Interviewer: What surface does this 87-residue minibinder cover?

Designer: Mainly a helical patch, with neighbouring loops, on a Streptomyces restriction endonuclease. All structures and binding outcomes here are computed, and none is measured.

Interviewer: The target sequence is: MDDRAFELALRDLLVRDGWRADHVGRNGDQAADVIAEHPRFGRLVVQAKHTRVGAKVGSQVMYQVKGTAGPVHDADAAVVVTNGGFTRDAVAWGRRHDIGWMDRARLDAWADSGEPLHQLLGLTGPGRRRLPGLLAAPPRLRPSDEGAPGVR

The starting binder is: SEERRELEREMLEDFRKNPGEFWQEFQAVLFNPSDDSPFGRRIRRLRERLGGSTEEEIMDRFFEGLSHREIKRLWVDFHARRRARRQ

The two are predicted to dock like this:
């Protein structure tokens, strides 16, 4: 599987999970390979790292994502996904800076289980109310529908 | 300013079209202590102040206290330098 096929597979998994997802990468090294929108969880940036067997993603990828996902792409959340692994420092740094991670094992579970990414990553969205224990069901409709009533 | 807004639009367009090249140049800045860009100067000042700290600790402090708007401004300045060097 090449880099583009990997990125498109991630997009398709997000669509399965109820996101409107766009593949934005074209060639080679990509900082924001998929950008996705969800009516409840907001905008997610996905950085795909399709690597050779045994390779580990380091902290530098996390710095790139931190510096761009919010400031450049207006993302509410970001995740780095690899078919390989991460260094311990990359995971720790990403966690301190609210960057999600999915190594090969977590990616396989995501693909195989049907559990949506926002549940696996524990996303809470941009927030509309901060009441304990209150949850809203995700809407089915796209958030960009113009003129649509706010019901159903 | 109007000039800054145009540079921001150019940066965003270039980022969308050529993200790999953009990131390669950013990585070069991170590891070049003599770089004179706004990113390089900020990282160098942090290393001087936090002597002996790891790269991860320096980058913790780099992002601490910067708003998204301030980070975007650093990216716009970085883009302007890239553009000037290519011309």
């Amino acid at each position: 599987m090449d880099d583009r096929a990997f990125e498109l597979a991630l997009r398709d998994l997000l669509v399965r999970d109820g996101w409107r997802a766009d593949h934005v990468g074209r060639n080679g090294d990509q900082a924001a390979d998929v950008i996705a929108e969800h009516p409840r969880f907001g905008r997610l940036v996905v950085q795909a790292k399709h690597t050779r067997v045994g390779a580990k993603v380091g902290s530098q990828v996390m710095y790139q994502v931190k510096g761009t996902a919010g400031p450049v792409h207006d993302a509410d959340a970001a995740v780095v996904v690899t078919n390989g692994g991460f260094t311990r420092d990359a995971v720790a740094w990403g966690r301190r800076h609210d960057i999600g991670w999915m190594d090969r094992a977590r990616l396989d579970a995501w693909a195989d289980s049907g559990e949506p990414l926002h549940q696996l990553l524990g996303l809470t969205g941009p927030g509309r109310r901060r009441l304990p224990g209150l949850l809203a069901a995700p809407p089915r409709l796209r958030p960009s529908d113009e003129g649509a009533p706010g019901v159903r | 300013s109007e000039e800054r807004r145009e540079l921001e639009r150019e940066m965003l367009e270039d980022f969308r079209k050529n993200p790999g090249e953009f990131w390669q140049e950013f990585q070069a800045v991170l590891f070049n202590p003599s770089d004179d860009s706004p990113f390089g100067r900020r990282i160098r000042r942090l290393r001087e102040r936090l002597g002996g700290s790891t790269e991860e600790e320096i980058m913790d402090r780099f992002f601490e206290g910067l708003s998204h708007r301030e980070i975007k401004r650093l990216w716009v300045d970085f883009h302007a330098r890239r553009r000037a060097r290519r011309q």

If it acquires R42Q, which way does binding move?

Designer: Upward, in the prediction, so this becomes the current lead. Neither side chain at this helix 3 position steadily touches the target, so the effect is presumably indirect. Elsewhere, binder W23 gains packing against target Y63 and binder E56 a salt bridge to target R96, while some other contacts disappear.

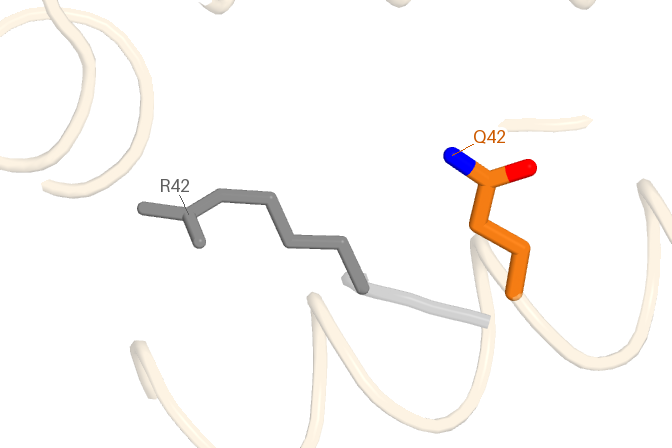
R42Q, with the old binder overlaid on the new pose, shows the old side chain gray and the new orange, with no target residue (blue elsewhere) near enough to draw. Dashes in these pictures mark polar contacts in a single prediction; some don't hold up in repeat predictions, and the text doesn't count them.

Interviewer: Does it bind better with G20D?

Designer: No, far worse by prediction. Binder G20, in helix 2, grazes target D29 and Q30, and the variant cannot be placed reliably. Aspartate may crowd that loop or repel D29.

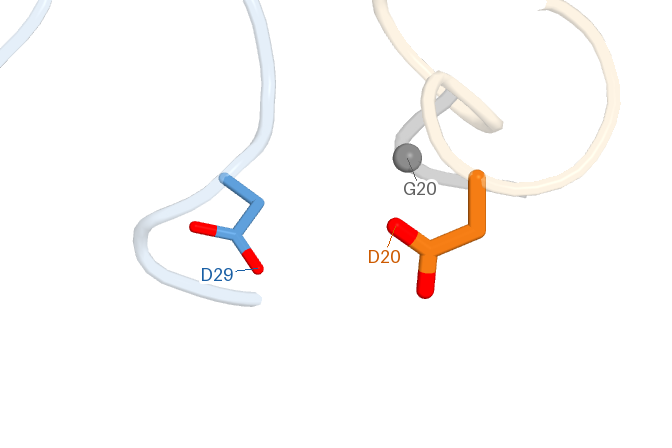
G20D is overlaid on the earlier pose beside target D29.

Interviewer: What does F15V+K72H do to complex formation?

Designer: It is predicted to be strongly disfavoured. In helix 1, binder F15 rests on target T68 and V72, whereas valine reaches only V72. In helix 5, histidine packs against target P71, which lysine only brushed. Lost aromatic bulk is a plausible cause, but the substitutions aren't separated.

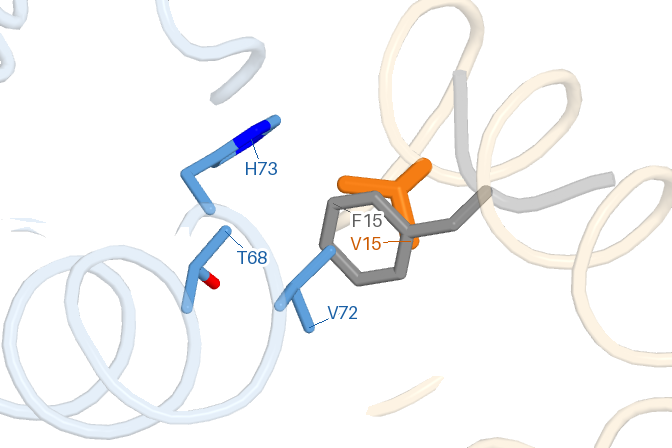
F15V is shown with target T68, V72 and H73.

Interviewer: Does D60Y impair binding?

Designer: Yes, predicted binding suffers severely. Binder D60, in helix 4, hydrogen-bonds to target W93 and H97 and forms a salt bridge with R96. Tyrosine yields no dependable pose, probably because a large neutral ring cannot replace a compact carboxylate in that network.

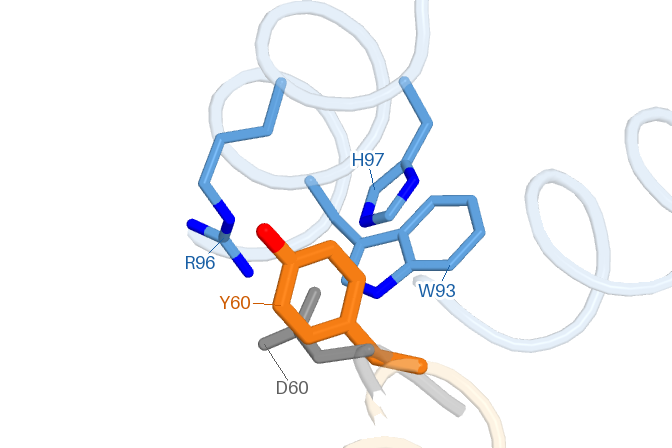
D60Y is overlaid on the earlier pose near target W93, R96 and H97.

Interviewer: Suppose I'm considering ordering H68Y. Is it better or worse than the current lead?

Designer: Much worse; modelled binding drops. Binder H68, in helix 5, lies against target P71. Tyrosine instead meets target K66, A69 and D76 through A78, and hydrogen-bonds to the D98 backbone. The binder shifts, losing contacts with target T68, Q60 and R96, which may outweigh its gains.

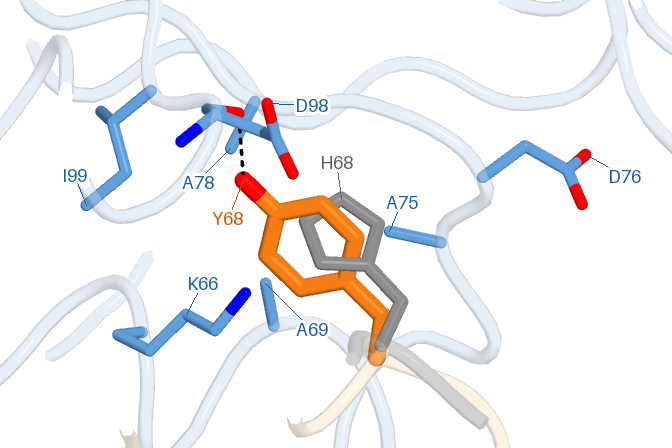
H68Y appears in the new pose among target residues including K66, A69, D76 and D98.

Interviewer: What does E6R mean for target engagement?

Designer: Far weaker engagement is expected. Binder E6, in helix 1, has no stable target contact, and the variant's placement is uncertain. The contacts don't explain this result.

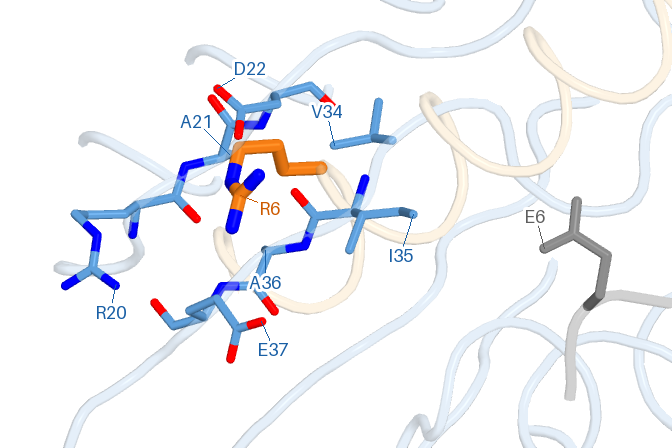
E6R is overlaid on the earlier pose near target residues including R20, D22 and E37.

Interviewer: If the current lead acquires E64N, where does binding go?

Designer: Most likely upward, by prediction, and the substitution is kept. Binder E64, in helix 4, packs against target H97, which asparagine only skims. The pose shifts: binder F15 meets target P71, binder W23 meets target T68, and binder E21 gains a backbone hydrogen bond with target D29. That rearrangement may supply the benefit.

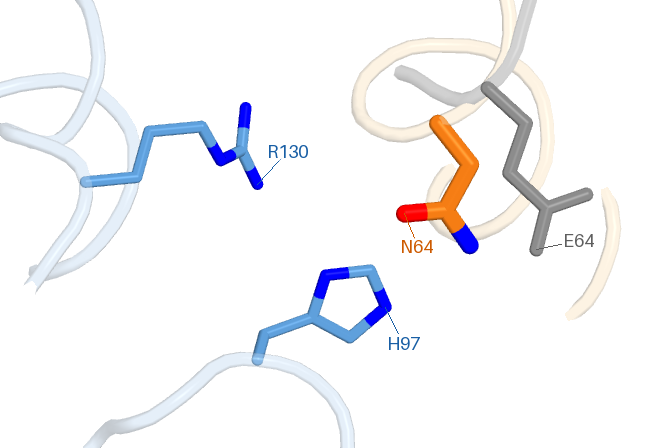
E64N appears in the new pose with target H97 and R130.

Interviewer: Is binding better with F31V?

Designer: No, it is computed to be far worse. Binder F31, in helix 2, leans on target Y63, while valine holds no lasting contact and the binder repositions. Valine may be too short, and its branching also suits helices poorly.

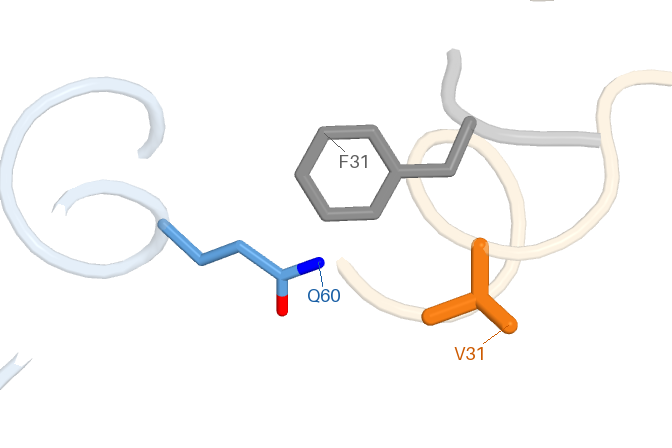
F31V appears in the new pose with target Q60.

Interviewer: How does R16N+W75Y affect complex formation?

Designer: It is predicted to be favoured, and both substitutions join the current lead. In helix 1, binder R16 packs against target V72, whereas asparagine lightly touches R26, Q30, V72 and H73. In helix 5, binder W75 contacts target P71; tyrosine covers G67, P71 and V72 and hydrogen-bonds to the G67 backbone as the pose shifts. Glycine leaves its backbone accessible, which may suit tyrosine's hydroxyl, but neither substitution can take sole credit.

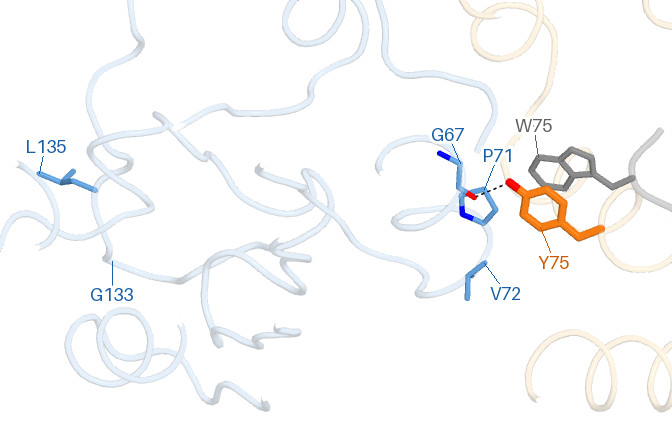
W75Y is shown with target residues including G67, P71 and V72.

Interviewer: Does H68I impair binding?

Designer: No, predicted binding stays about level, and the current lead stands. Isoleucine sits against target G70 and P71 just as histidine does, and binder K72 gains P71 packing and a salt bridge to target D74. Unlike tyrosine in the earlier design, it preserves the local packing, which may be why it is tolerated.

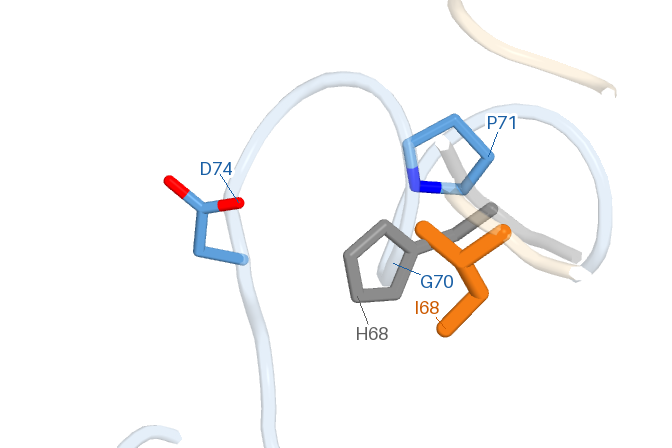
H68I is shown with target G70, P71 and D74.

Interviewer: Would ordering F63D+I71V get me a better or worse binder?

Designer: Worse; expected binding drops sharply. Binder F63, in helix 4, nestles against target K66, G67 and W93, and binder I71, in helix 5, against target P71. No reliable arrangement emerges for the variant. Burying a charge in place of a ring is probably costly, though the shorter valine could contribute.

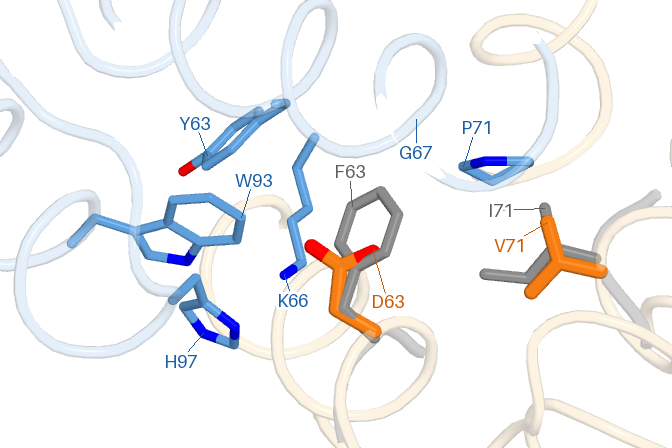
F63D+I71V is overlaid on the earlier pose near target residues including K66, G67, P71 and W93.

Interviewer: What happens to engagement with L12V?

Designer: Probably no change, as modelled, so leucine stays. Binder L12, in helix 1, packs against target V72, which valine hardly reaches. Close contact there seems dispensable.

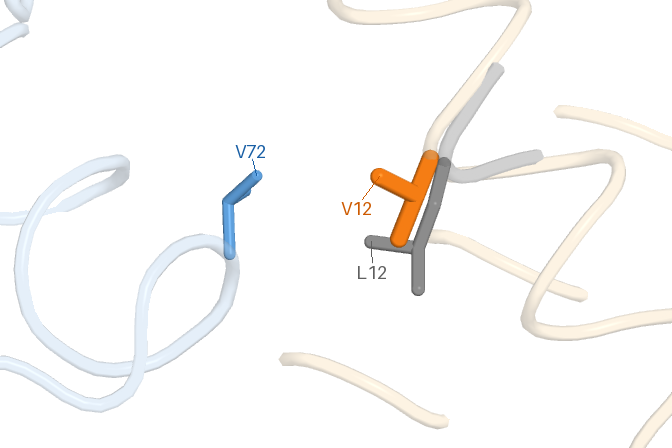
L12V is shown with target V72.

Interviewer: Which way would Q27S move binding?

Designer: Probably nowhere; the prediction is flat, and it isn't adopted. Binder Q27, in helix 2, hydrogen-bonds to target Q60, while serine makes no consistent contact. That bond may add little because water can replace it.

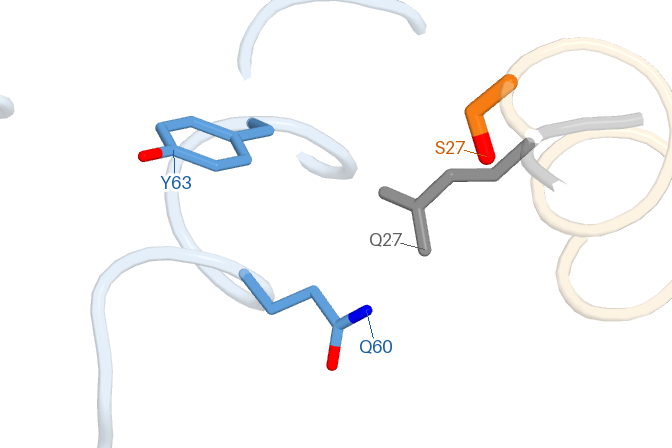
Q27S is shown with target Q60 and Y63.

Interviewer: Does Q27L+K72R bind better?

Designer: No, about the same by prediction, so neither is kept. Leucine gives up the bond to target Q60. Binder K72 only grazes target P71 and D74, whereas arginine packs against P71, hydrogen-bonds to the P71 and V72 backbones and forms a salt bridge with D74. Since losing the Q60 bond appears harmless with serine, these extra contacts seem to add little too.

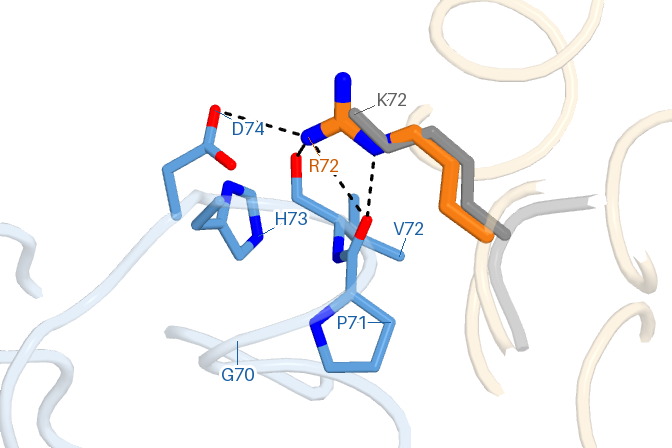
K72R is shown with target G70 through D74.

Interviewer: What is the outcome of S67N for complex formation?

Designer: It is predicted to be unaffected, leaving the current lead in place. Neither serine nor asparagine in this binder loop keeps contact with the target.

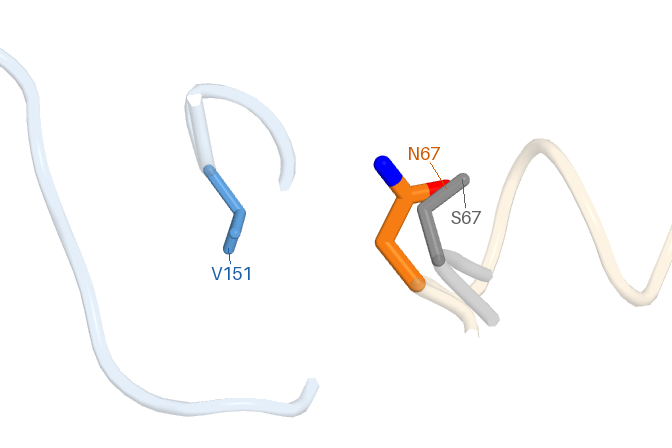
S67N is shown with target V151.

Interviewer: Does Q27T+S67M impair binding?

Designer: Yes, heavily, in the prediction. Threonine loses the bond to target Q60 and just brushes Y63, while methionine, like serine, finds no steady partner. The pose shifts, binder L12, F15 and W23 each lose a contact, and binder E56 gains a hydrogen bond to target S59 but nears the like-charged D89. Other replacements at both positions are tolerated, so the cause may be threonine's branching in a helix, methionine in the loop, or both.

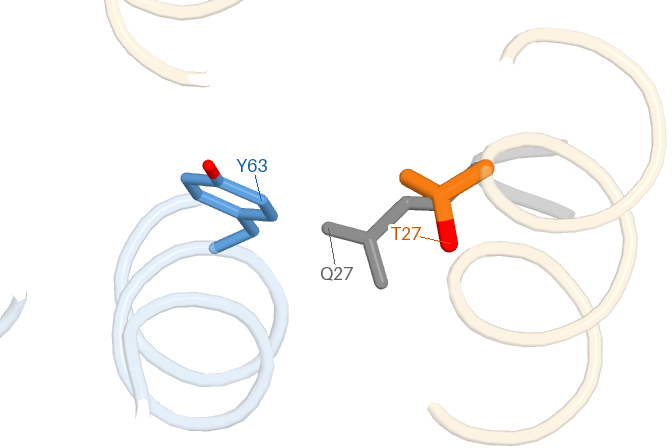
Q27T appears in the new pose with target Y63.

Interviewer: Which design ranks highest overall?

Designer: The one carrying R16N+R42Q+E64N+W75Y, with a confidently modelled interface and far better predicted binding than the start. Its sequence is: SEERRELEREMLEDFNKNPGEFWQEFQAVLFNPSDDSPFGRQIRRLRERLGGSTEEEIMDRFFNGLSHREIKRLYVDFHARRRARRQ

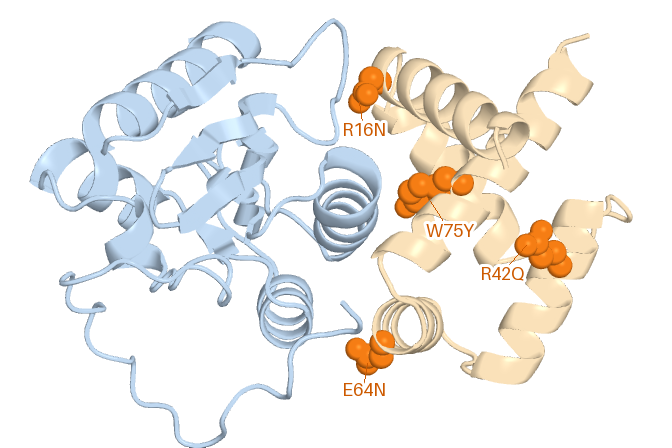
The whole complex shows the target pale blue and the binder pale orange, with side chains that differ from the start as orange spheres.

Interviewer: So what does this target want from a binder?

Designer: The predictions favour aromatic and nonpolar cover over the target's helices, anchored by a small acid at binder position 60 facing target W93, R96 and H97. They favour keeping binder F31 and, judging from paired substitutions, F15 against target T68 and V72 and F63 against target K66, G67 and W93. Binder W23 and M59 also cover target Y63, though neither is varied. Tyrosine at binder position 75, paired with asparagine at 16, is preferred, as are glutamine at 42 and asparagine at 64. Position 68 accepts histidine or isoleucine against target G70 and P71.

Binder positions 12, 27, 67 and 72 allow some variation. The predictions disfavour aspartate at 20, valine at 31, tyrosine at 60 or 68, arginine at 6, and the pairs F15V+K72H, F63D+I71V and Q27T+S67M. They reward preserving the central packing and polar anchor more consistently than adding contacts around them.